The target was an antibiotic biosynthesis monooxygenase family protein from Deinococcus, possibly a single domain of it: MYARVVMVMIRQGKTEGTVEIFQDALIPVLREQAGFRGARLLTDANSGKGLMITLWESEAQMRANEASGFFREQLARFAPVLSAPPSAEHYEVSVSV

The starting binder was a nanobody (VHH), numbered here sequentially along its chain: QVQLQESGGGLVQAGGSLRLSCAASGRVANADAMAWFRQTPGKEREFVAAIILSRGITLYADSVKGRLTISRGNAKNTVSLQMNVLKPDDTAVYYCAADHSTPRRLIFYWGQGTQVTVSS

The site combined a helical stretch of the target, including R72, E73 and A76, with a loop around P85 and the strand running through A88 to H90. The binder's CDR2 lay against the helix and its CDR3 followed the strand, while framework residues F37, F47 and W110 covered the target's alanines and prolines in between. All structures were modeled, so every effect on binding is a prediction and none was measured.

The first step was S101K in CDR3, where the serine only grazed the target's E66 and R72. With this replacement, binding was expected to stay about level with the starting design. The lysine formed a salt bridge with E66, and the binder's D32 gained one with R72. Exposed ion pairs often barely repay the water they displace, which may explain the tie. S101 stayed.

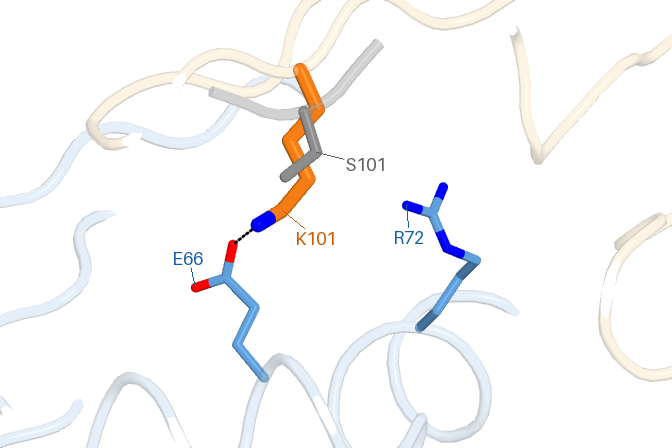
S101K near the target's E66 and R72, with the old side chain gray, the new one orange and target residues blue. Here and below, any dashes link polar atoms that lie close in one sampled model; the description keeps to bonds found in a majority of the models.

Next came R104T, at a CDR3 residue whose backbone hydrogen bonded to that of the target's H90. Threonine was predicted to bring no real change in binding. The same bond remained, suggesting that the main chain did the work here. The replacement was not kept.

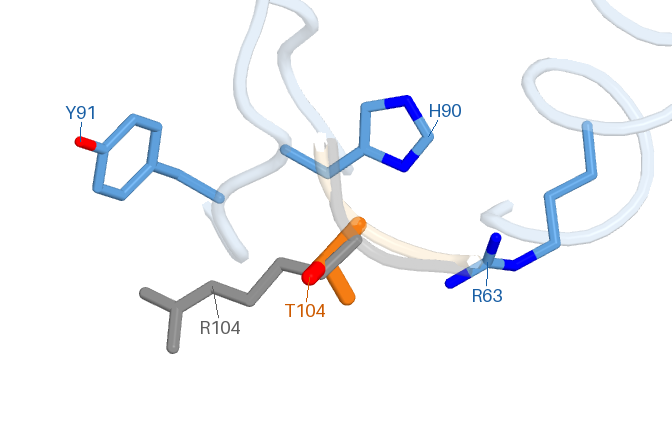
R104T beside the target's R63, H90 and Y91.

F108R replaced a CDR3 ring that rested on the target's P85 and P86. Carrying it, the binder had a far weaker predicted interaction than the current lead, still the starting design. No reliable bound arrangement emerged, so there were no contacts to inspect. A charged side chain probably suited this nonpolar patch poorly, and F108 stayed.

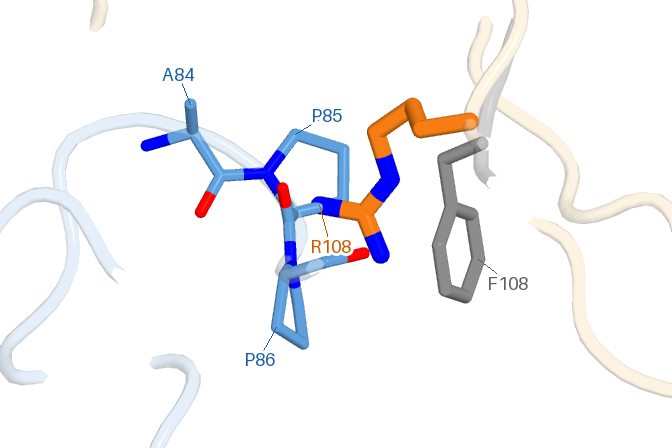
F108R overlaid on the earlier design's pose, with the target's A84, P85 and P86.

The following step combined D99E, R104T and L106Y in CDR3. D99 had a salt bridge with the target's R72, while R104 and L106 paired through their backbones with its H90 and A88. Binding was expected to remain about the same. All those bonds survived, E99 leaned on R72, and Y106 reached the target's F71, L75 and A88, but the binder's F108 lost touch with P86. Gains and losses may have canceled, and the set was dropped.

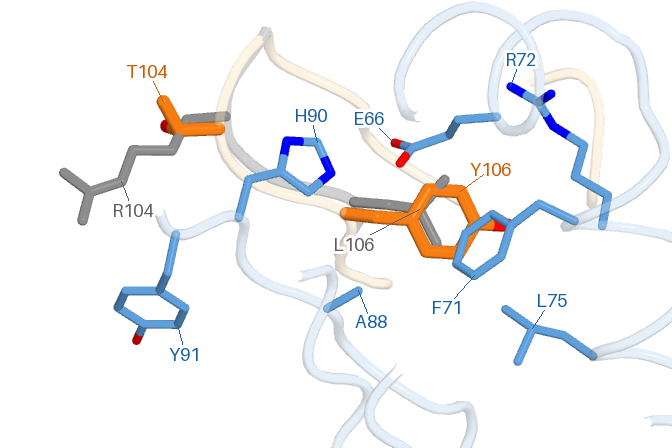
L106Y and R104T with the target's E66, F71, R72, L75, A88, H90 and Y91.

D32E, I52F and L106M then changed a residue in each CDR. D32 lay against the target's R72, I52 against its E73, and L106 made the backbone bond to A88. The computed result was essentially no change in binding. E32 added a salt bridge with R72, F52 shifted onto R72 and A76, and M106 kept its backbone bond while touching F71, S87 and A88. The contacts did not explain the lack of a gain, and nothing was carried forward.

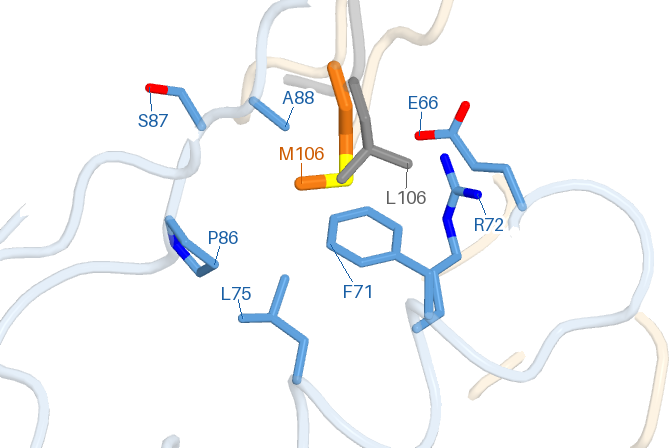
L106M among the target's E66, F71, R72, L75, P86, S87 and A88.

S101A removed the hydroxyl from the serine that brushed the target's E66 and R72. The modeled interaction roughly matched that of the current lead. Alanine only skimmed R72, and the binder's L106 picked up the target's F71. The hydroxyl apparently contributed little in this design, though serine was retained.

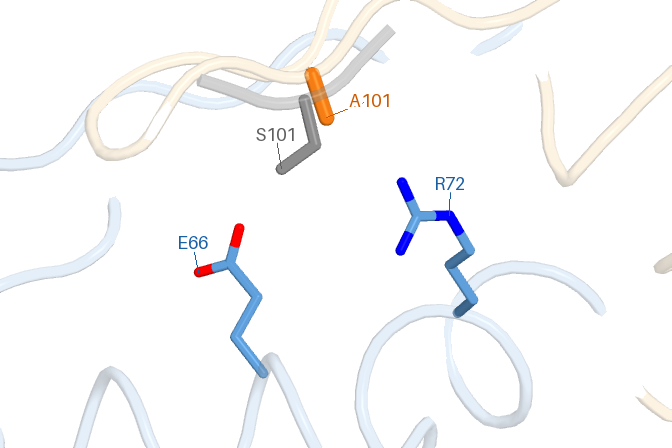
S101A with the target's E66 and R72.

L59F changed a CDR2 leucine that sat on the target's A76. Binding was expected to increase, and this variant became the current lead. The ring spread across E73, A76 and R77, probably because a broad, flat side chain could cover both the small alanine and the nonpolar stems of its neighbors. The binder's A33, R55 and L106 also gained contact with the target's R72, G69 and F71, respectively, although its F37 lost S83.

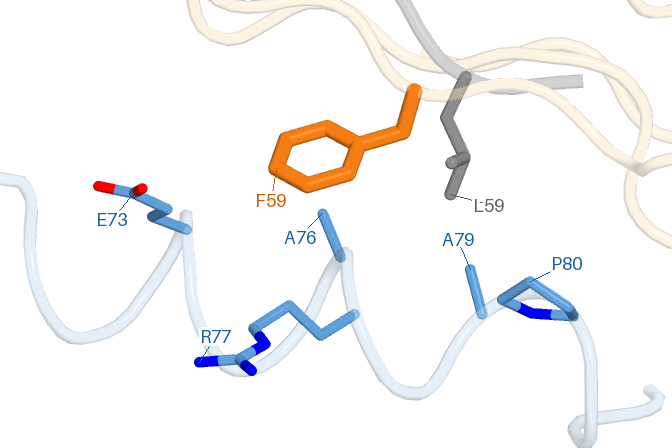
L59F against the target's E73, A76, R77, A79 and P80.

F59Q, S101D and F108W came together. F59 covered that helical patch, S101 lay loosely by the target's E66 and R72, and F108 rested on its P85 and P86. The predicted result was a loss of binding. Q59 touched only P80, D101 formed a salt bridge with R72, and W108 sat on P85 while hydrogen bonding to the P86 backbone. Uncovering the helix was a plausible cause, but the step could not separate the replacements. All were discarded.

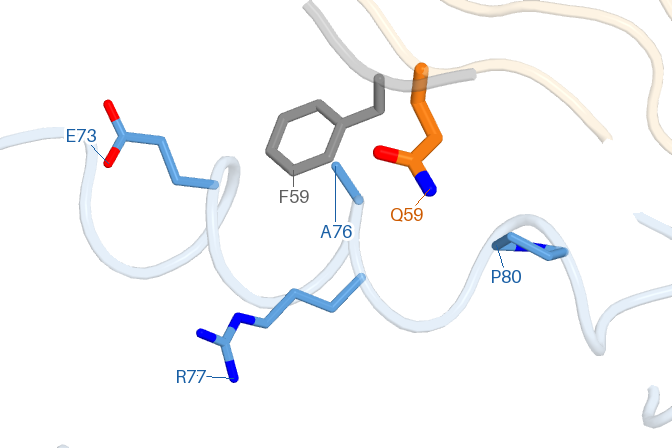
F59Q with the target's E73, A76, R77 and P80.

The next pair was I57T and F108V. I57, in CDR2, leaned on the target's E73, and F108 on its P85 and P86. Carrying both, the binder formed a stronger modeled interaction and became the current lead. T57 kept the contact with E73 and added a hydrogen bond, as isoleucine could not. V108 settled on P85 and S87, showing that a smaller nonpolar residue could fit there. Either replacement, or both, could have supplied the gain.

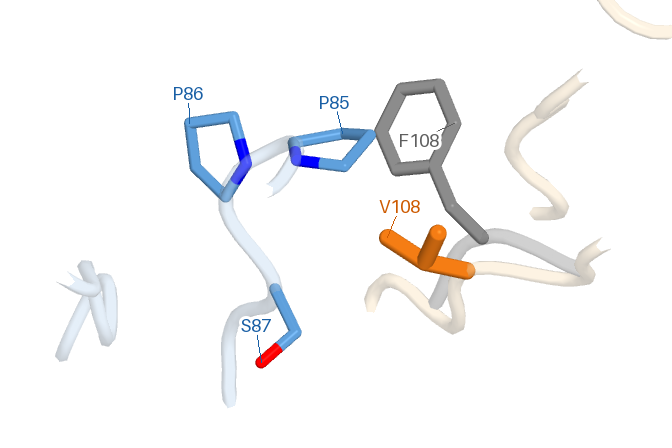
F108V beside the target's P85, P86 and S87.

P103D altered a CDR3 proline whose backbone hydrogen bonded to the target's R63 and H90. Binding was expected to rise, so D103 joined the current lead. The aspartate kept those bonds but showed no salt bridge with R63. Nearby, the binder's S101 gained a hydrogen bond to the target's E66, while its D32 left R72. Removing proline's constraint may have let the loop settle better.

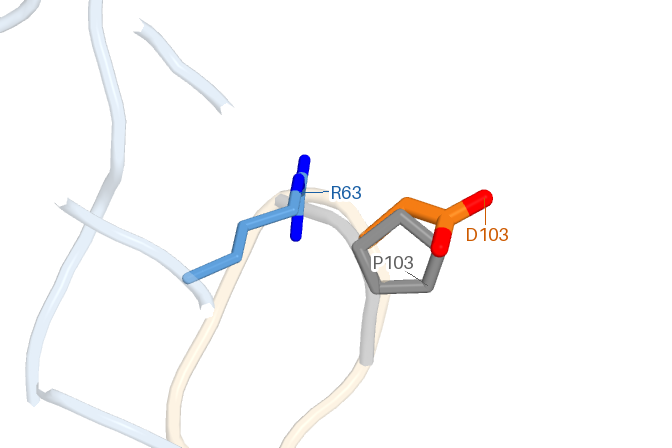
P103D near the target's R63.

F59L then restored the original leucine where the ring covered the target's E73, A76 and R77. The prediction was a loss of binding. Leucine touched A76 and P80 but neither E73 nor R77, and the binder's S101 lost its bond to E66. With both directions tested in isolation, the ring's wider coverage looked like a real advantage in the models. F59 stayed.

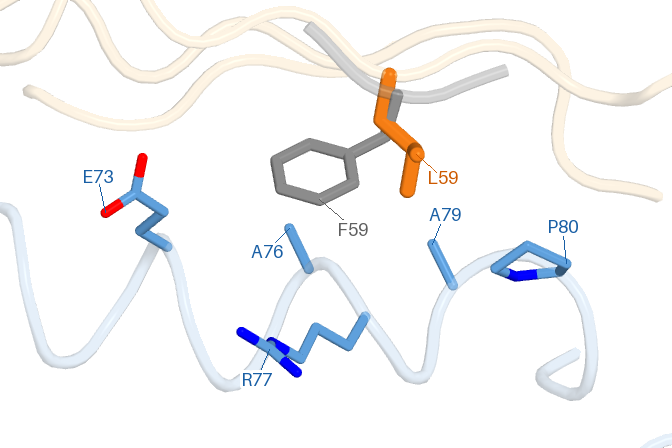
F59L with the target's E73, A76, R77, A79 and P80.

I52L moved a side-chain branch in CDR2, where isoleucine by then fitted against the target's G69, R72 and E73. The computed interaction was weaker than that of the current lead. Leucine lost G69, and the binder's A33 lost R72 while its R55 lost G69 and F70. A new salt bridge from D103 to the target's R63 did not make up for it. Shape seemed to matter more than hydrophobicity alone, and I52 was retained.

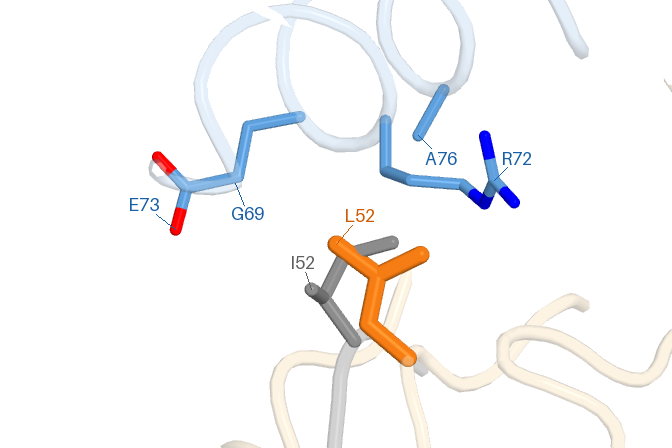
I52L against the target's G69, R72, E73 and A76.

I52L returned alongside T57S and F59Y. I52 sat on the target's G69, R72 and E73, T57 hydrogen bonded to E73, and F59 spanned E73, A76 and R77. Binding was expected to decrease. L52 again missed G69, S57 made no lasting contact, and Y59 touched only A76. Thinner coverage of the helix was a likely reason, but since I52L had already hurt on its own, the others could not be judged individually. None was kept.

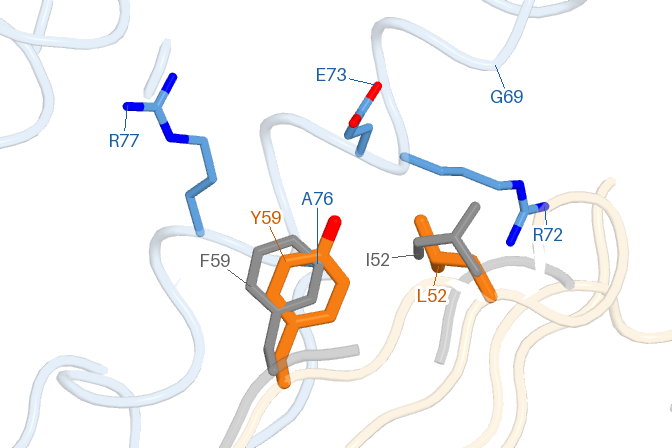
I52L and F59Y with the target's G69, R72, E73, A76 and R77.

I52Y put an aromatic ring in place of the isoleucine on the target's G69, R72 and E73. The predicted result was a large loss of binding. Tyrosine hydrogen bonded to the R72 backbone and lay on R72 and A76, leaving G69 and E73. The binder's A33, F47 and R55 lost the target's R72, P80 and F70, respectively. Phenylalanine had been tolerated in an earlier combination, so bulk alone was an incomplete explanation, and the hydroxyl or the changed surroundings may have mattered. I52 stayed.

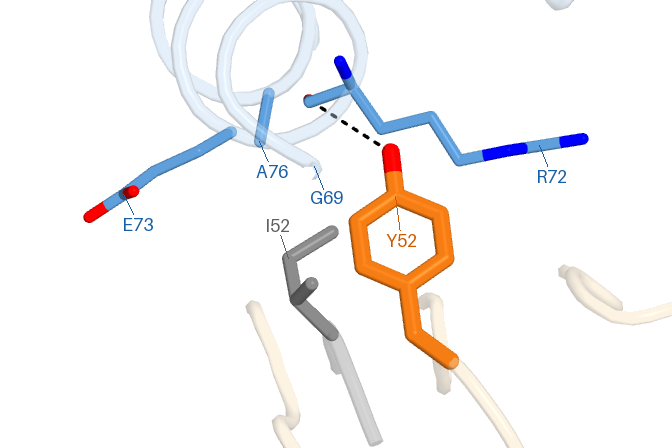
I52Y among the target's G69, R72, E73 and A76.

T57E replaced the threonine that touched and hydrogen bonded to the target's E73. Carrying it, the binder had a much weaker predicted interaction than the current lead. The modeling gave no dependable placement, but repulsion between neighboring carboxylates was a reasonable guess. T57 remained.

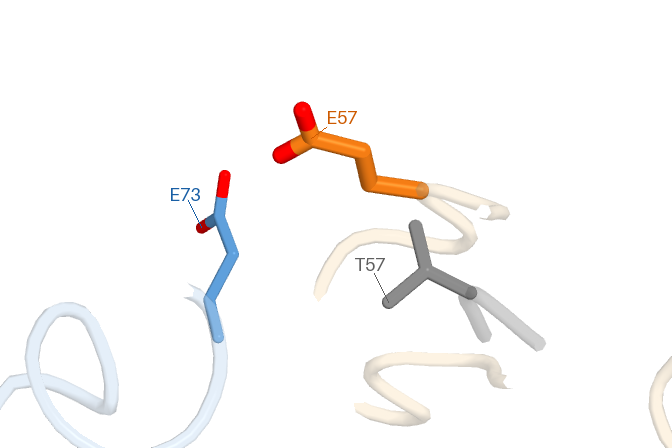
T57E near the target's E73.

S101E changed a serine that now hydrogen bonded to both E66 and R72 of the target. Binding was expected to fall. Glutamate formed a salt bridge with R72 but also brought its negative charge close to E66, and the binder's L106 lost the target's F71. Between opposite charges, a neutral hydroxyl could presumably satisfy both without that penalty. S101 was kept.

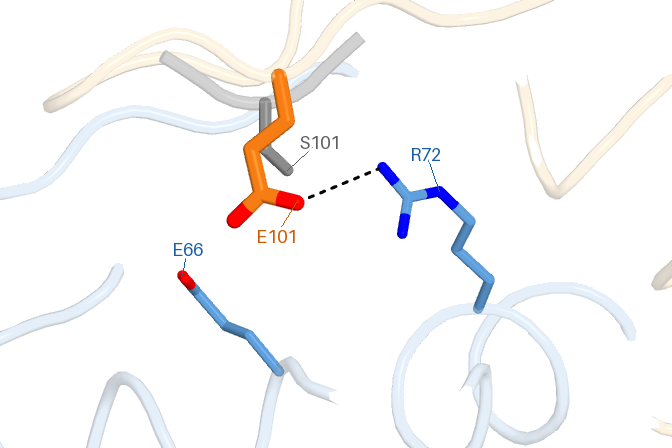
S101E with the target's E66 and R72.

L53K, D103K and L106I made up the next step. L53, in CDR2, had no consistent target contact, D103 bonded through its backbone to the target's R63 and H90, and L106 touched F71 and A88 while pairing with the A88 backbone. The predicted result was improved binding, and this became the current lead. K53 still made no lasting contact, K103 kept the backbone bonds, and I106 added E66 to leucine's contacts. No replacement could be credited alone, but the tolerated charge reversal suggested that position 103 did not depend on an acid.

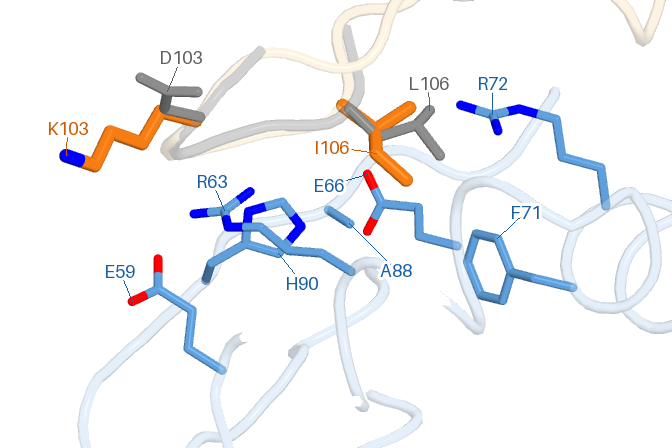
L106I and D103K with the target's E59, R63, E66, F71, R72, A88 and H90.

S54P and R55K changed neighbors in CDR2. S54 just reached the target's S68 and G69, while R55 lay on G69 and E73 and formed a salt bridge with E73. The modeled interaction was weaker than that of the current lead. P54 rested on S68, but K55 scarcely reached E73. The binder's F59 also lost the target's R77, and its E46 lost a salt bridge with R11. Lysine may have been a poor substitute for arginine's broad charged end, or proline may have distorted the loop. Neither was kept.

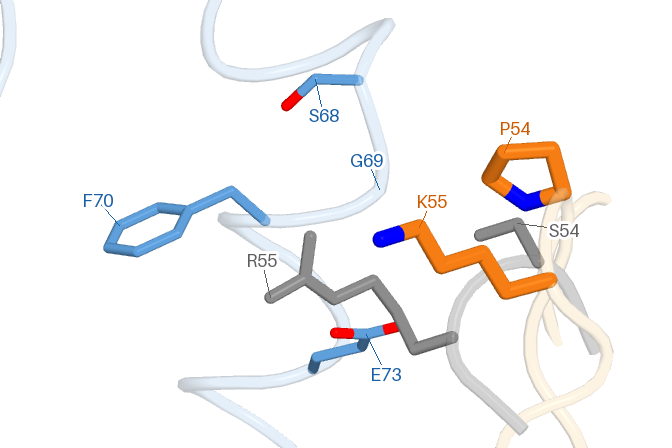
R55K and S54P with the target's S68, G69, F70 and E73.

The best design overall carried L53K, I57T, L59F, P103K, L106I and F108V. It had a confidently modeled interface and was predicted to bind far better than the start: QVQLQESGGGLVQAGGSLRLSCAASGRVANADAMAWFRQTPGKEREFVAAIIKSRGTTFYADSVKGRLTISRGNAKNTVSLQMNVLKPDDTAVYYCAADHSTKRRIIVYWGQGTQVTVSS

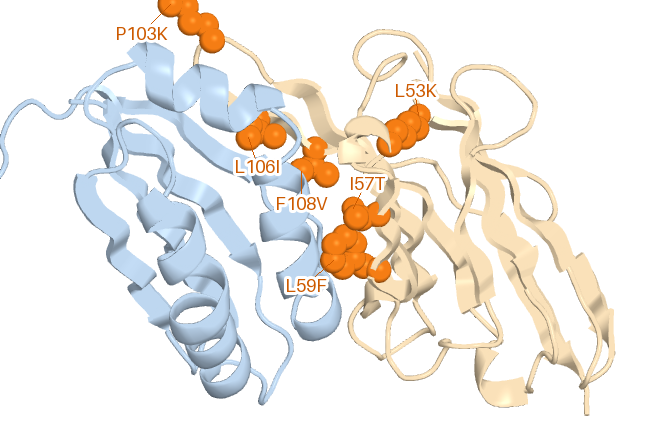
The whole final complex, with the target pale blue, the binder pale orange and side chains that differ from the start as orange spheres.

Along the target's helix, the predictions favored a closely fitted CDR2: isoleucine at binder position 52, phenylalanine at 59 across the target's E73, A76 and R77, and T57 and R55 as partners for E73. The binder's D99 paired with the target's R72, and its small, neutral S101 bridged E66 and R72. Along the strand, binder positions 103, 104 and 106 supplied backbone hydrogen bonds and tolerated varied side chains, with aspartate preferred over proline at 103 and a hydrophobic residue at 106 reaching the target's F71.

The target's proline-rich stretch was best served by nonpolar cover from the binder's V108, F37, F47 and W110, while the binder's E44 and E46 paired with its R11, though those framework residues were never varied. The models disfavored arginine at binder position 108, glutamate at 57 or 101, leucine or tyrosine at 52, and a return to leucine at 59. Extra salt bridges were no guarantee of a predicted gain, and the favored designs kept the helix closely covered and the strand paired.